Biochemist: The target is a DUF3081 family protein: MDNKLTIKEFLRVFDCVRSSGKLLDNRYVLDEISAWHDYDGYTCWLGYKDVTVTLMFHGSLKIEFDKSSNYSDFTNQCLAMITANHSVKES

The starting design is an 83-residue minibinder: SEEVDTALEVYKFRVRLMRPVFGDRAPEILRVVRMIASGGEGSESGETREELIRRLRRLTSRASRRFREMVEYFISVVRRVLQ

Predicted structure:
Amino acid sequence: MDNKLTIKEFLRVFDCVRSSGKLLDNRYVLDEISAWHDYDGYTCWLGYKDVTVTLMFHGSLKIEFDKSSNYSDFTNQCLAMITANHSVKES
Amino acid sequence: SEEVDTALEVYKFRVRLMRPVFGDRAPEILRVVRMIASGGEGSESGETREELIRRLRRLTSRASRRFREMVEYFISVVRRVLQ
Repeated sequence: MDNKLTIKEFLRVFDCVRSSGKLLDNRYVLDEISAWHDYDGYTCWLGYKDVTVTLMFHGSLKIEFDKSSNYSDFTNQCLAMITANHSVKES
Repeated sequence: SEEVDTALEVYKFRVRLMRPVFGDRAPEILRVVRMIASGGEGSESGETREELIRRLRRLTSRASRRFREMVEYFISVVRRVLQ
């Protein structure tokens, strides 16, 4: 499955990591996923091993990794986190 | 439209992220953004979309220049798609 992380999935994962993760070295970390942003929120990142996903200002994602297996693990971890944290219901 | 819905979700997220900067203004910013995205046939208050846009710009005027550029991008998407 070449499941490409969607913008909505990015936002949900970022919120989960920021709200439930621990702040380490200016990054929030939950279940090996890190989340951080620049000072004004212009750019936001999720990190996992060699995977980096960047939310750019116009709302598109830039996805970077060296090993495709790490990206597969990352997407599975993201889906698991979203599924486990269904209680986050903001409209 | 899906494009406007996505832009709205991204923009709401950024306002939440920058809540320490906006403080008490954050709920109003979110309300105004929703009204702009929902077609702007006049909110319940009777404001036009252009009046709401001016209010959004005022509410975010003290944000960083880059954040204000994101505001202008959101406005441009709404205008292009809903007009």

Where do they meet?

Structural biologist: The site spans the target's helical residues from Ile7 to Arg18, strand residues including His37, Cys44 and Leu55, and loops carrying Asp38, Asp40, Tyr42, Phe57 and His58. The binder's first helix presents Thr6, Val10, Phe13, Arg14, Arg16, Leu17 and Met18. A loop adds Ser64, and its fourth helix brings Arg66, Met70 and Tyr73. All structures and outcomes here are computed, not measured in an assay.

Biochemist: Predict which way the binder mutation Tyr11Met shifts affinity.

Structural biologist: Upward; predicted affinity rises sharply, and this mutant becomes the running best. Position 11 is in the first helix, where neither tyrosine nor methionine keeps a steady contact with the target. Elsewhere, binder Arg66 settles against target Asp40, already its salt-bridge partner. The contacts don't explain so large a gain.

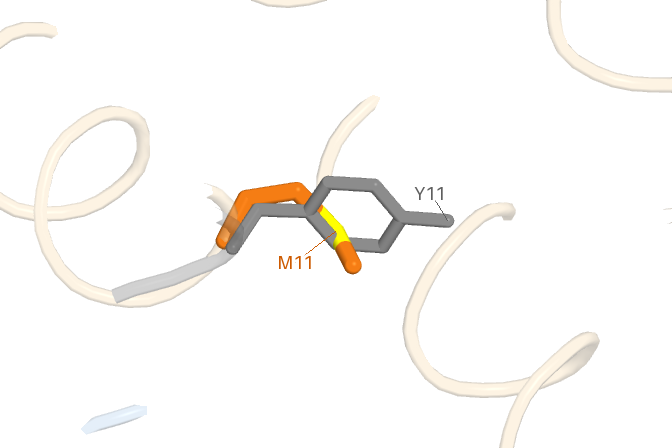
Tyr11Met, with the old side chain gray and the new one orange; target residues are blue in close-ups, but none is near enough to draw here. Throughout, dashed lines are the polar contacts of just the one model drawn; only those that persist from model to model count as bonds in the text.

Biochemist: With Met11 carried forward, in what direction, if any, would Tyr73Thr move binding?

Structural biologist: Predicted binding stays about level, so the running best keeps tyrosine. Its ring, on the fourth helix, rests against target Phe57 and His58, which the shorter threonine only grazes. Binder Leu17 meanwhile picks up target Phe14. Either that compensates, or the tyrosine contacts contribute little.

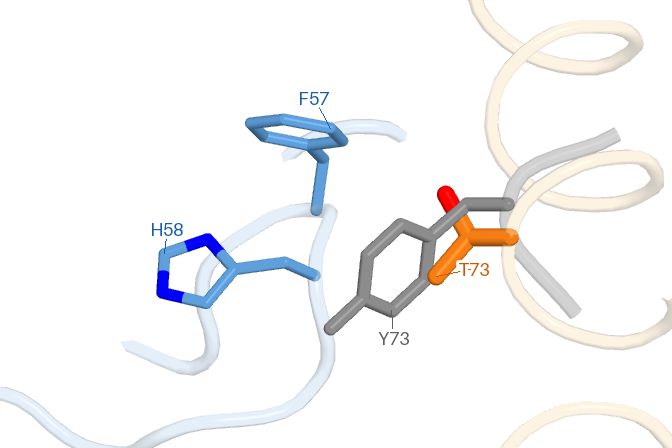
Tyr73Thr beside target Phe57 and His58.

Biochemist: Does Phe13Val tend to improve or spoil binding?

Structural biologist: It is predicted to weaken it. From the first helix, Phe13 reaches target Leu11, Phe14, Asp15, Cys44 and Leu55, a mostly hydrophobic pocket. Valine retains only Leu11 and Phe14. The salt bridge from binder Arg16 to target Asp15 also goes, although binder Leu17 and Met70 gain contacts. Valine is probably too short to fill the pocket, and Phe13 stays.

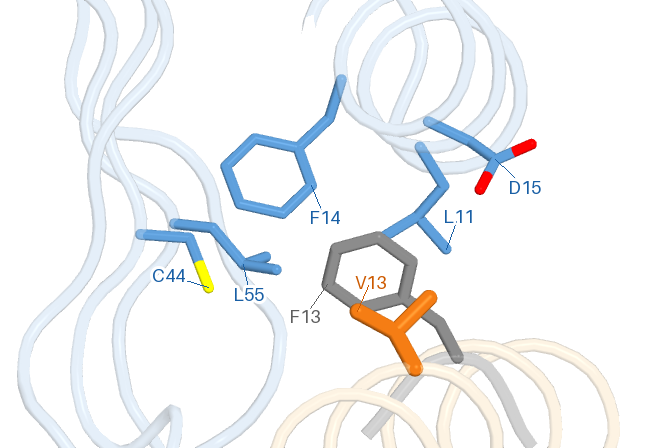
Phe13Val among target Leu11, Phe14, Asp15, Cys44 and Leu55.

Biochemist: Summarise the binding consequence of Phe67Leu.

Structural biologist: Reduced binding is predicted. Phe67, in the fourth helix, hardly reaches target Asp40. Leucine sits closer against it, but binder Ser64 and Arg66 lose their snug fit with that same aspartate. The ring may help position those neighbours, and the running best retains it.

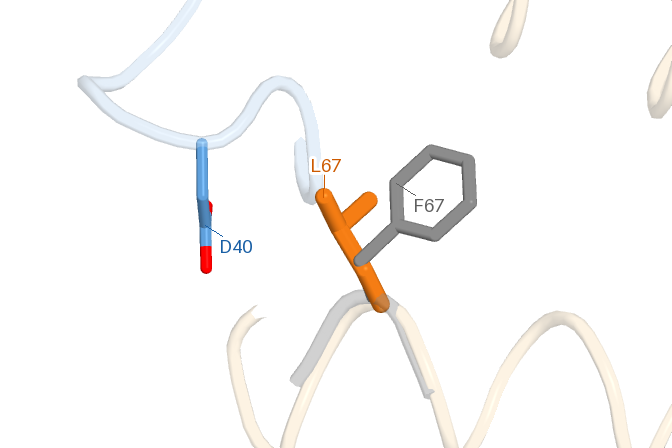
Phe67Leu near target Asp40.

Biochemist: Which way do you expect Glu69Lys to shift affinity?

Structural biologist: Neither way; predicted affinity is about unchanged, and Glu69 stays. This fourth-helix glutamate just brushes target Tyr42, whereas lysine lies against target Phe57. Since reversing the charge matters so little, the position probably has no important electrostatic role.

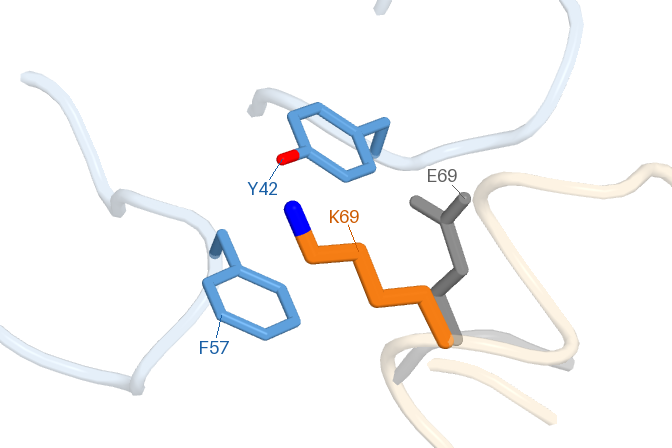
Glu69Lys with target Tyr42 and Phe57.

Biochemist: Would Met70Ile move binding in either direction?

Structural biologist: No, computed binding holds roughly steady, so methionine remains. Both side chains reach from the fourth helix to target Tyr42 and Phe57. Isoleucine is shorter and branched, but its particular shape seems to offer those aromatic rings an adequate nonpolar surface.

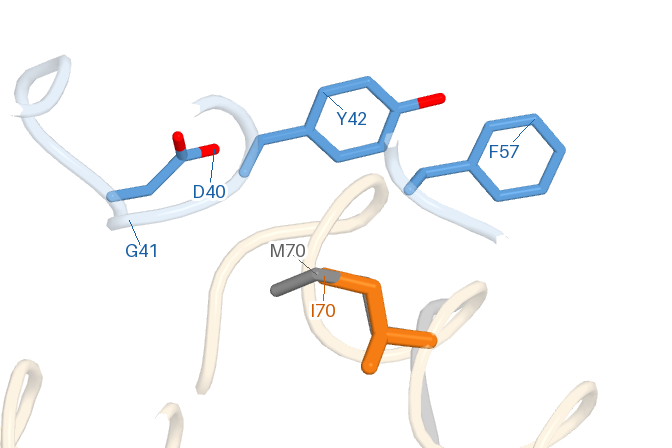
Met70Ile with target Asp40, Gly41, Tyr42 and Phe57.

Biochemist: Tell me whether Leu17Tyr helps or harms binding.

Structural biologist: It harms predicted binding severely and is dropped. Leu17, on the first helix, nestles against target Arg18 and His37. Tyrosine keeps Arg18, meets target Phe14 and hydrogen-bonds to target Asp15, but loses His37. Binder Phe13, Arg14 and Arg66 also give up contacts, although binder Tyr73 gains a hydrogen bond to target His58. The bulky ring may unsettle the wider interface.

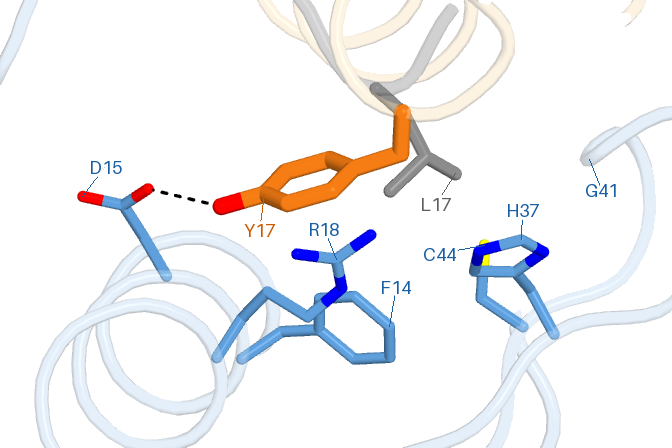
Leu17Tyr with target Phe14, Asp15, Arg18 and His37.

Biochemist: Sum up the effect of Leu17Arg.

Structural biologist: Reduced binding in the prediction, though less so than with tyrosine. Arginine touches target Phe14 and forms a salt bridge with target Asp15, but it loses target His37 and puts positive charge beside target Arg18. Repulsion and poorer fit plausibly outweigh the new bridge. Leucine stays.

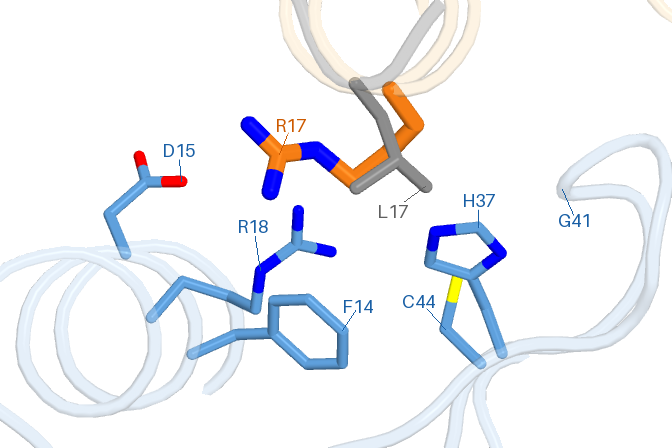
Leu17Arg among target Phe14, Asp15, Arg18 and His37.

Biochemist: Predict the direction in which Met70Lys shifts affinity.

Structural biologist: Downward; affinity is expected to drop, so the mutation is left out. Lysine still lies against target Phe57 and hydrogen-bonds to its backbone, but leaves target Tyr42. Binder Arg14 loses both its hydrogen bond and its close fit to Phe57. Lysine may be displacing that arginine while sacrificing a nonpolar contact.

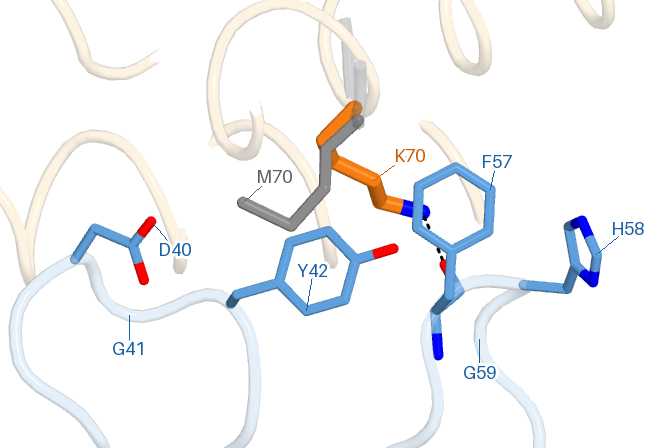
Met70Lys with target Tyr42, Phe57 and their neighbours.

Biochemist: In what direction, if any, would Tyr73Trp move binding?

Structural biologist: Upward, by prediction, and the running best becomes Tyr11Met + Tyr73Trp. Tryptophan preserves tyrosine's contacts with target Phe57 and His58 and extends to Gly59. Threonine makes little difference here, so the benefit may come from the additional surface that the larger indole ring covers.

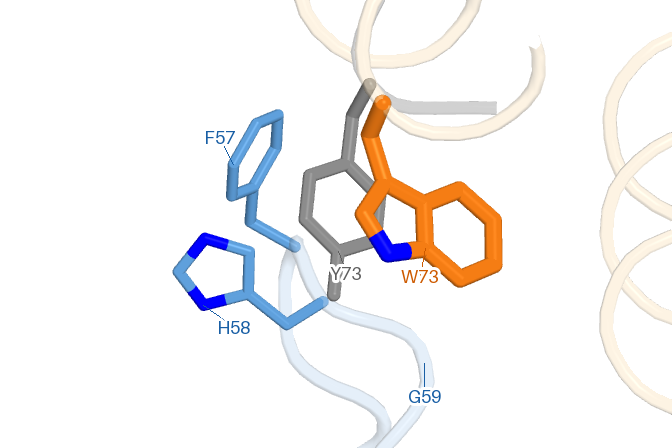
Tyr73Trp beside target Phe57, His58 and Gly59.

Biochemist: On that background, does Glu69Asp tend to improve or spoil binding?

Structural biologist: It seems to do neither in the model, and the running best stands. Glutamate's glancing touch on target Tyr42 gives way to an aspartate contact with target Phe57, and binder Leu17 gains target Phe14. As with lysine, reaching Phe57 from here brings no evident advantage.

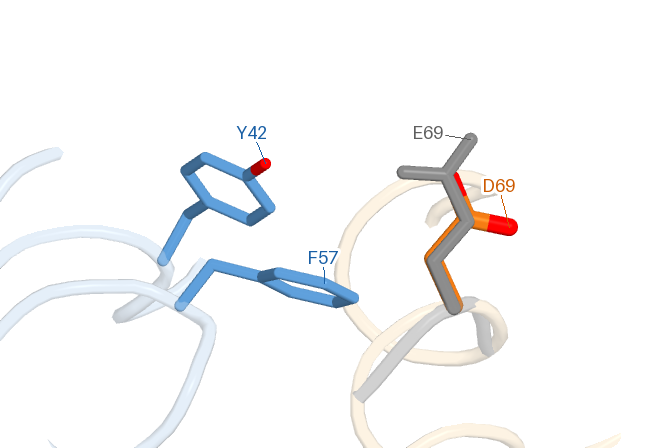
Glu69Asp near target Tyr42 and Phe57.

Biochemist: What is the binding consequence of Met18Gln?

Structural biologist: Weaker predicted binding, so Met18 is retained. This first-helix methionine leans on target Asp40. Glutamine does too, and adds hydrogen bonds to the backbone of target Tyr39 and Asp40. The contacts alone don't account for the loss. An amide must shed water to enter an interface, and these bonds may not repay that cost.

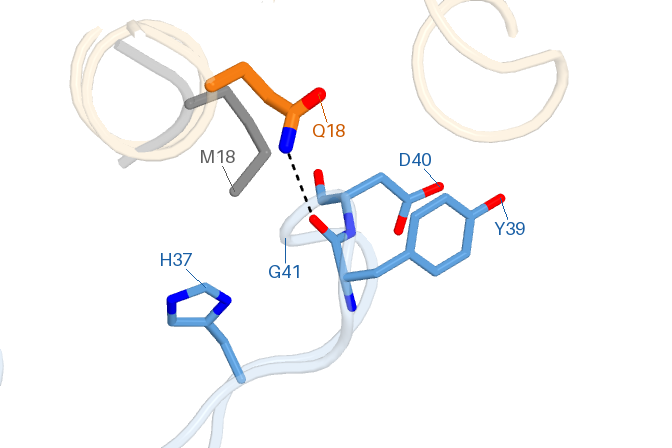
Met18Gln with target His37, Tyr39, Asp40 and Gly41.

Biochemist: Which way should Met70Leu shift affinity?

Structural biologist: Downward; modelled affinity falls steeply, and methionine stays. Leucine meets the same target residues, Tyr42 and Phe57, and binder Arg14 even gains a hydrogen bond to the Tyr42 backbone, so the contacts leave the drop unexplained. Because isoleucine is tolerated, exact shape may matter: leucine branches one carbon farther from the backbone.

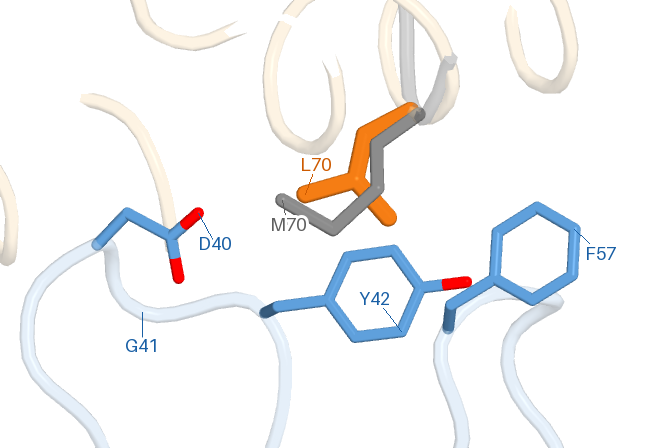
Met70Leu among target Asp40, Gly41, Tyr42 and Phe57.

Biochemist: Where, if anywhere, would Leu17Asn move binding?

Structural biologist: Far downward in the prediction, so it isn't kept. Asparagine trades leucine's fit against target Arg18 and His37 for contact with target Gly41 and hydrogen bonds to Arg18 and the Gly41 backbone. Binder Arg14 gains bonds to the target backbone, but binder Ser64 lets go of target Asp40, and binder Arg66 fits it less closely. All the replacements for Leu17 lose target His37, suggesting that leucine's nonpolar shape matters more than added polar bonds.

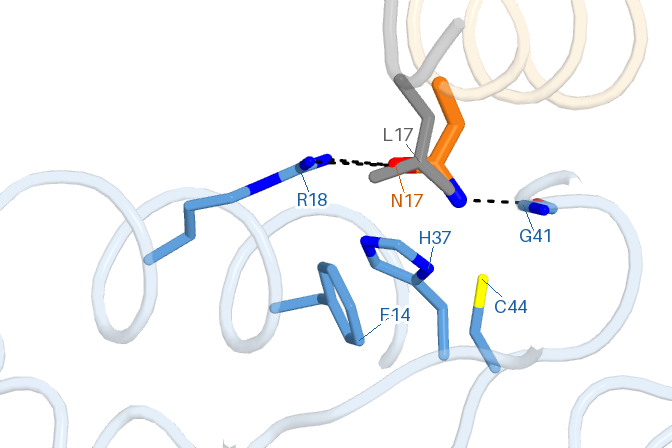
Leu17Asn with target Phe14, Arg18, His37, Gly41 and Cys44.

Biochemist: Is Thr6Tyr likely to improve or spoil binding?

Structural biologist: It is predicted to spoil it badly, and Thr6 remains. Early in the first helix, threonine tucks against target Ile7. Tyrosine loses that contact and only skims target Lys8. Binder Val10 and Met18 gain contacts with target Gly59 and Gly41 respectively, while binder Trp73 loses Gly59. Perhaps the ring is too large for this spot and shifts how the binder sits.

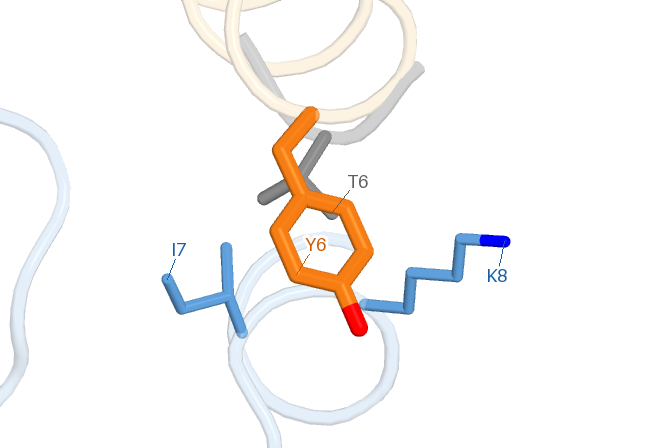
Thr6Tyr beside target Ile7 and Lys8.

Biochemist: Summarise what Arg66Gln does to binding.

Structural biologist: Predicted binding is greatly reduced, so arginine stays. From the fourth helix, Arg66 forms salt bridges with target Asp38 and Asp40 and lies along Asp40 and Tyr42. Neutral, shorter glutamine keeps only Tyr42, and binder Ser64 loses its close fit to Asp40. This acidic loop appears to need a positive partner with enough reach.

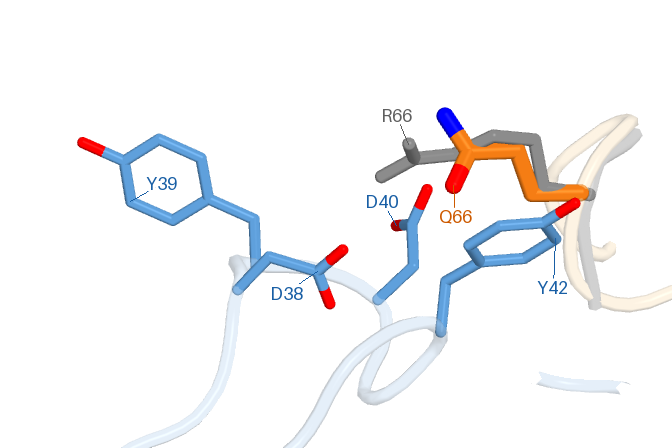
Arg66Gln with target Asp38, Tyr39, Asp40 and Tyr42.

Biochemist: Which design is best overall?

Structural biologist: Tyr11Met + Tyr73Trp, which has a confidently modelled interface and is predicted to bind far better than the start. Its sequence is: SEEVDTALEVMKFRVRLMRPVFGDRAPEILRVVRMIASGGEGSESGETREELIRRLRRLTSRASRRFREMVEWFISVVRRVLQ

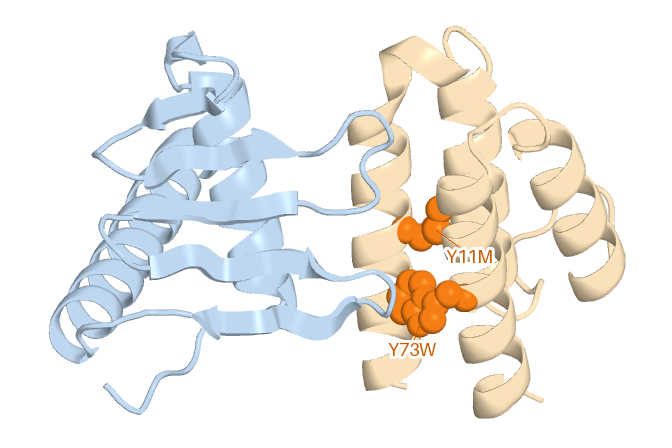
The whole final complex, with the target pale blue, the binder pale orange, and the side chains from Tyr11Met + Tyr73Trp as orange spheres.

Biochemist: What does this target want from a binder?

Structural biologist: On the binder's first helix, the predictions favor a small residue such as Thr6 beside target Ile7, an aromatic Phe13 in the hydrophobic pocket, Leu17 against target Arg18 and His37, and nonpolar Met18 beside target Asp40. They also prefer methionine to tyrosine at 11, for unclear reasons. Binder Arg14 bonds to the backbone of target Met56 and Phe57, binder Arg16 pairs with target Asp15, and the binder's loop residue Ser64 bonds to target Asp40, though no mutant tests these directly.

On the fourth helix, they favor positively charged Arg66 facing the target's acidic loop, phenylalanine at 67, methionine or isoleucine at 70, and a broad tryptophan at 73 across target Phe57, His58 and Gly59. Position 69 tolerates either charge.

They argue against shrinking binder Phe13, neutralising Arg66, and placing tyrosine at 6 or 17 or leucine at 67 or 70. They also disfavor the polar replacements at 17, 18 and 70, each of which gains a hydrogen bond or salt bridge yet lowers predicted binding.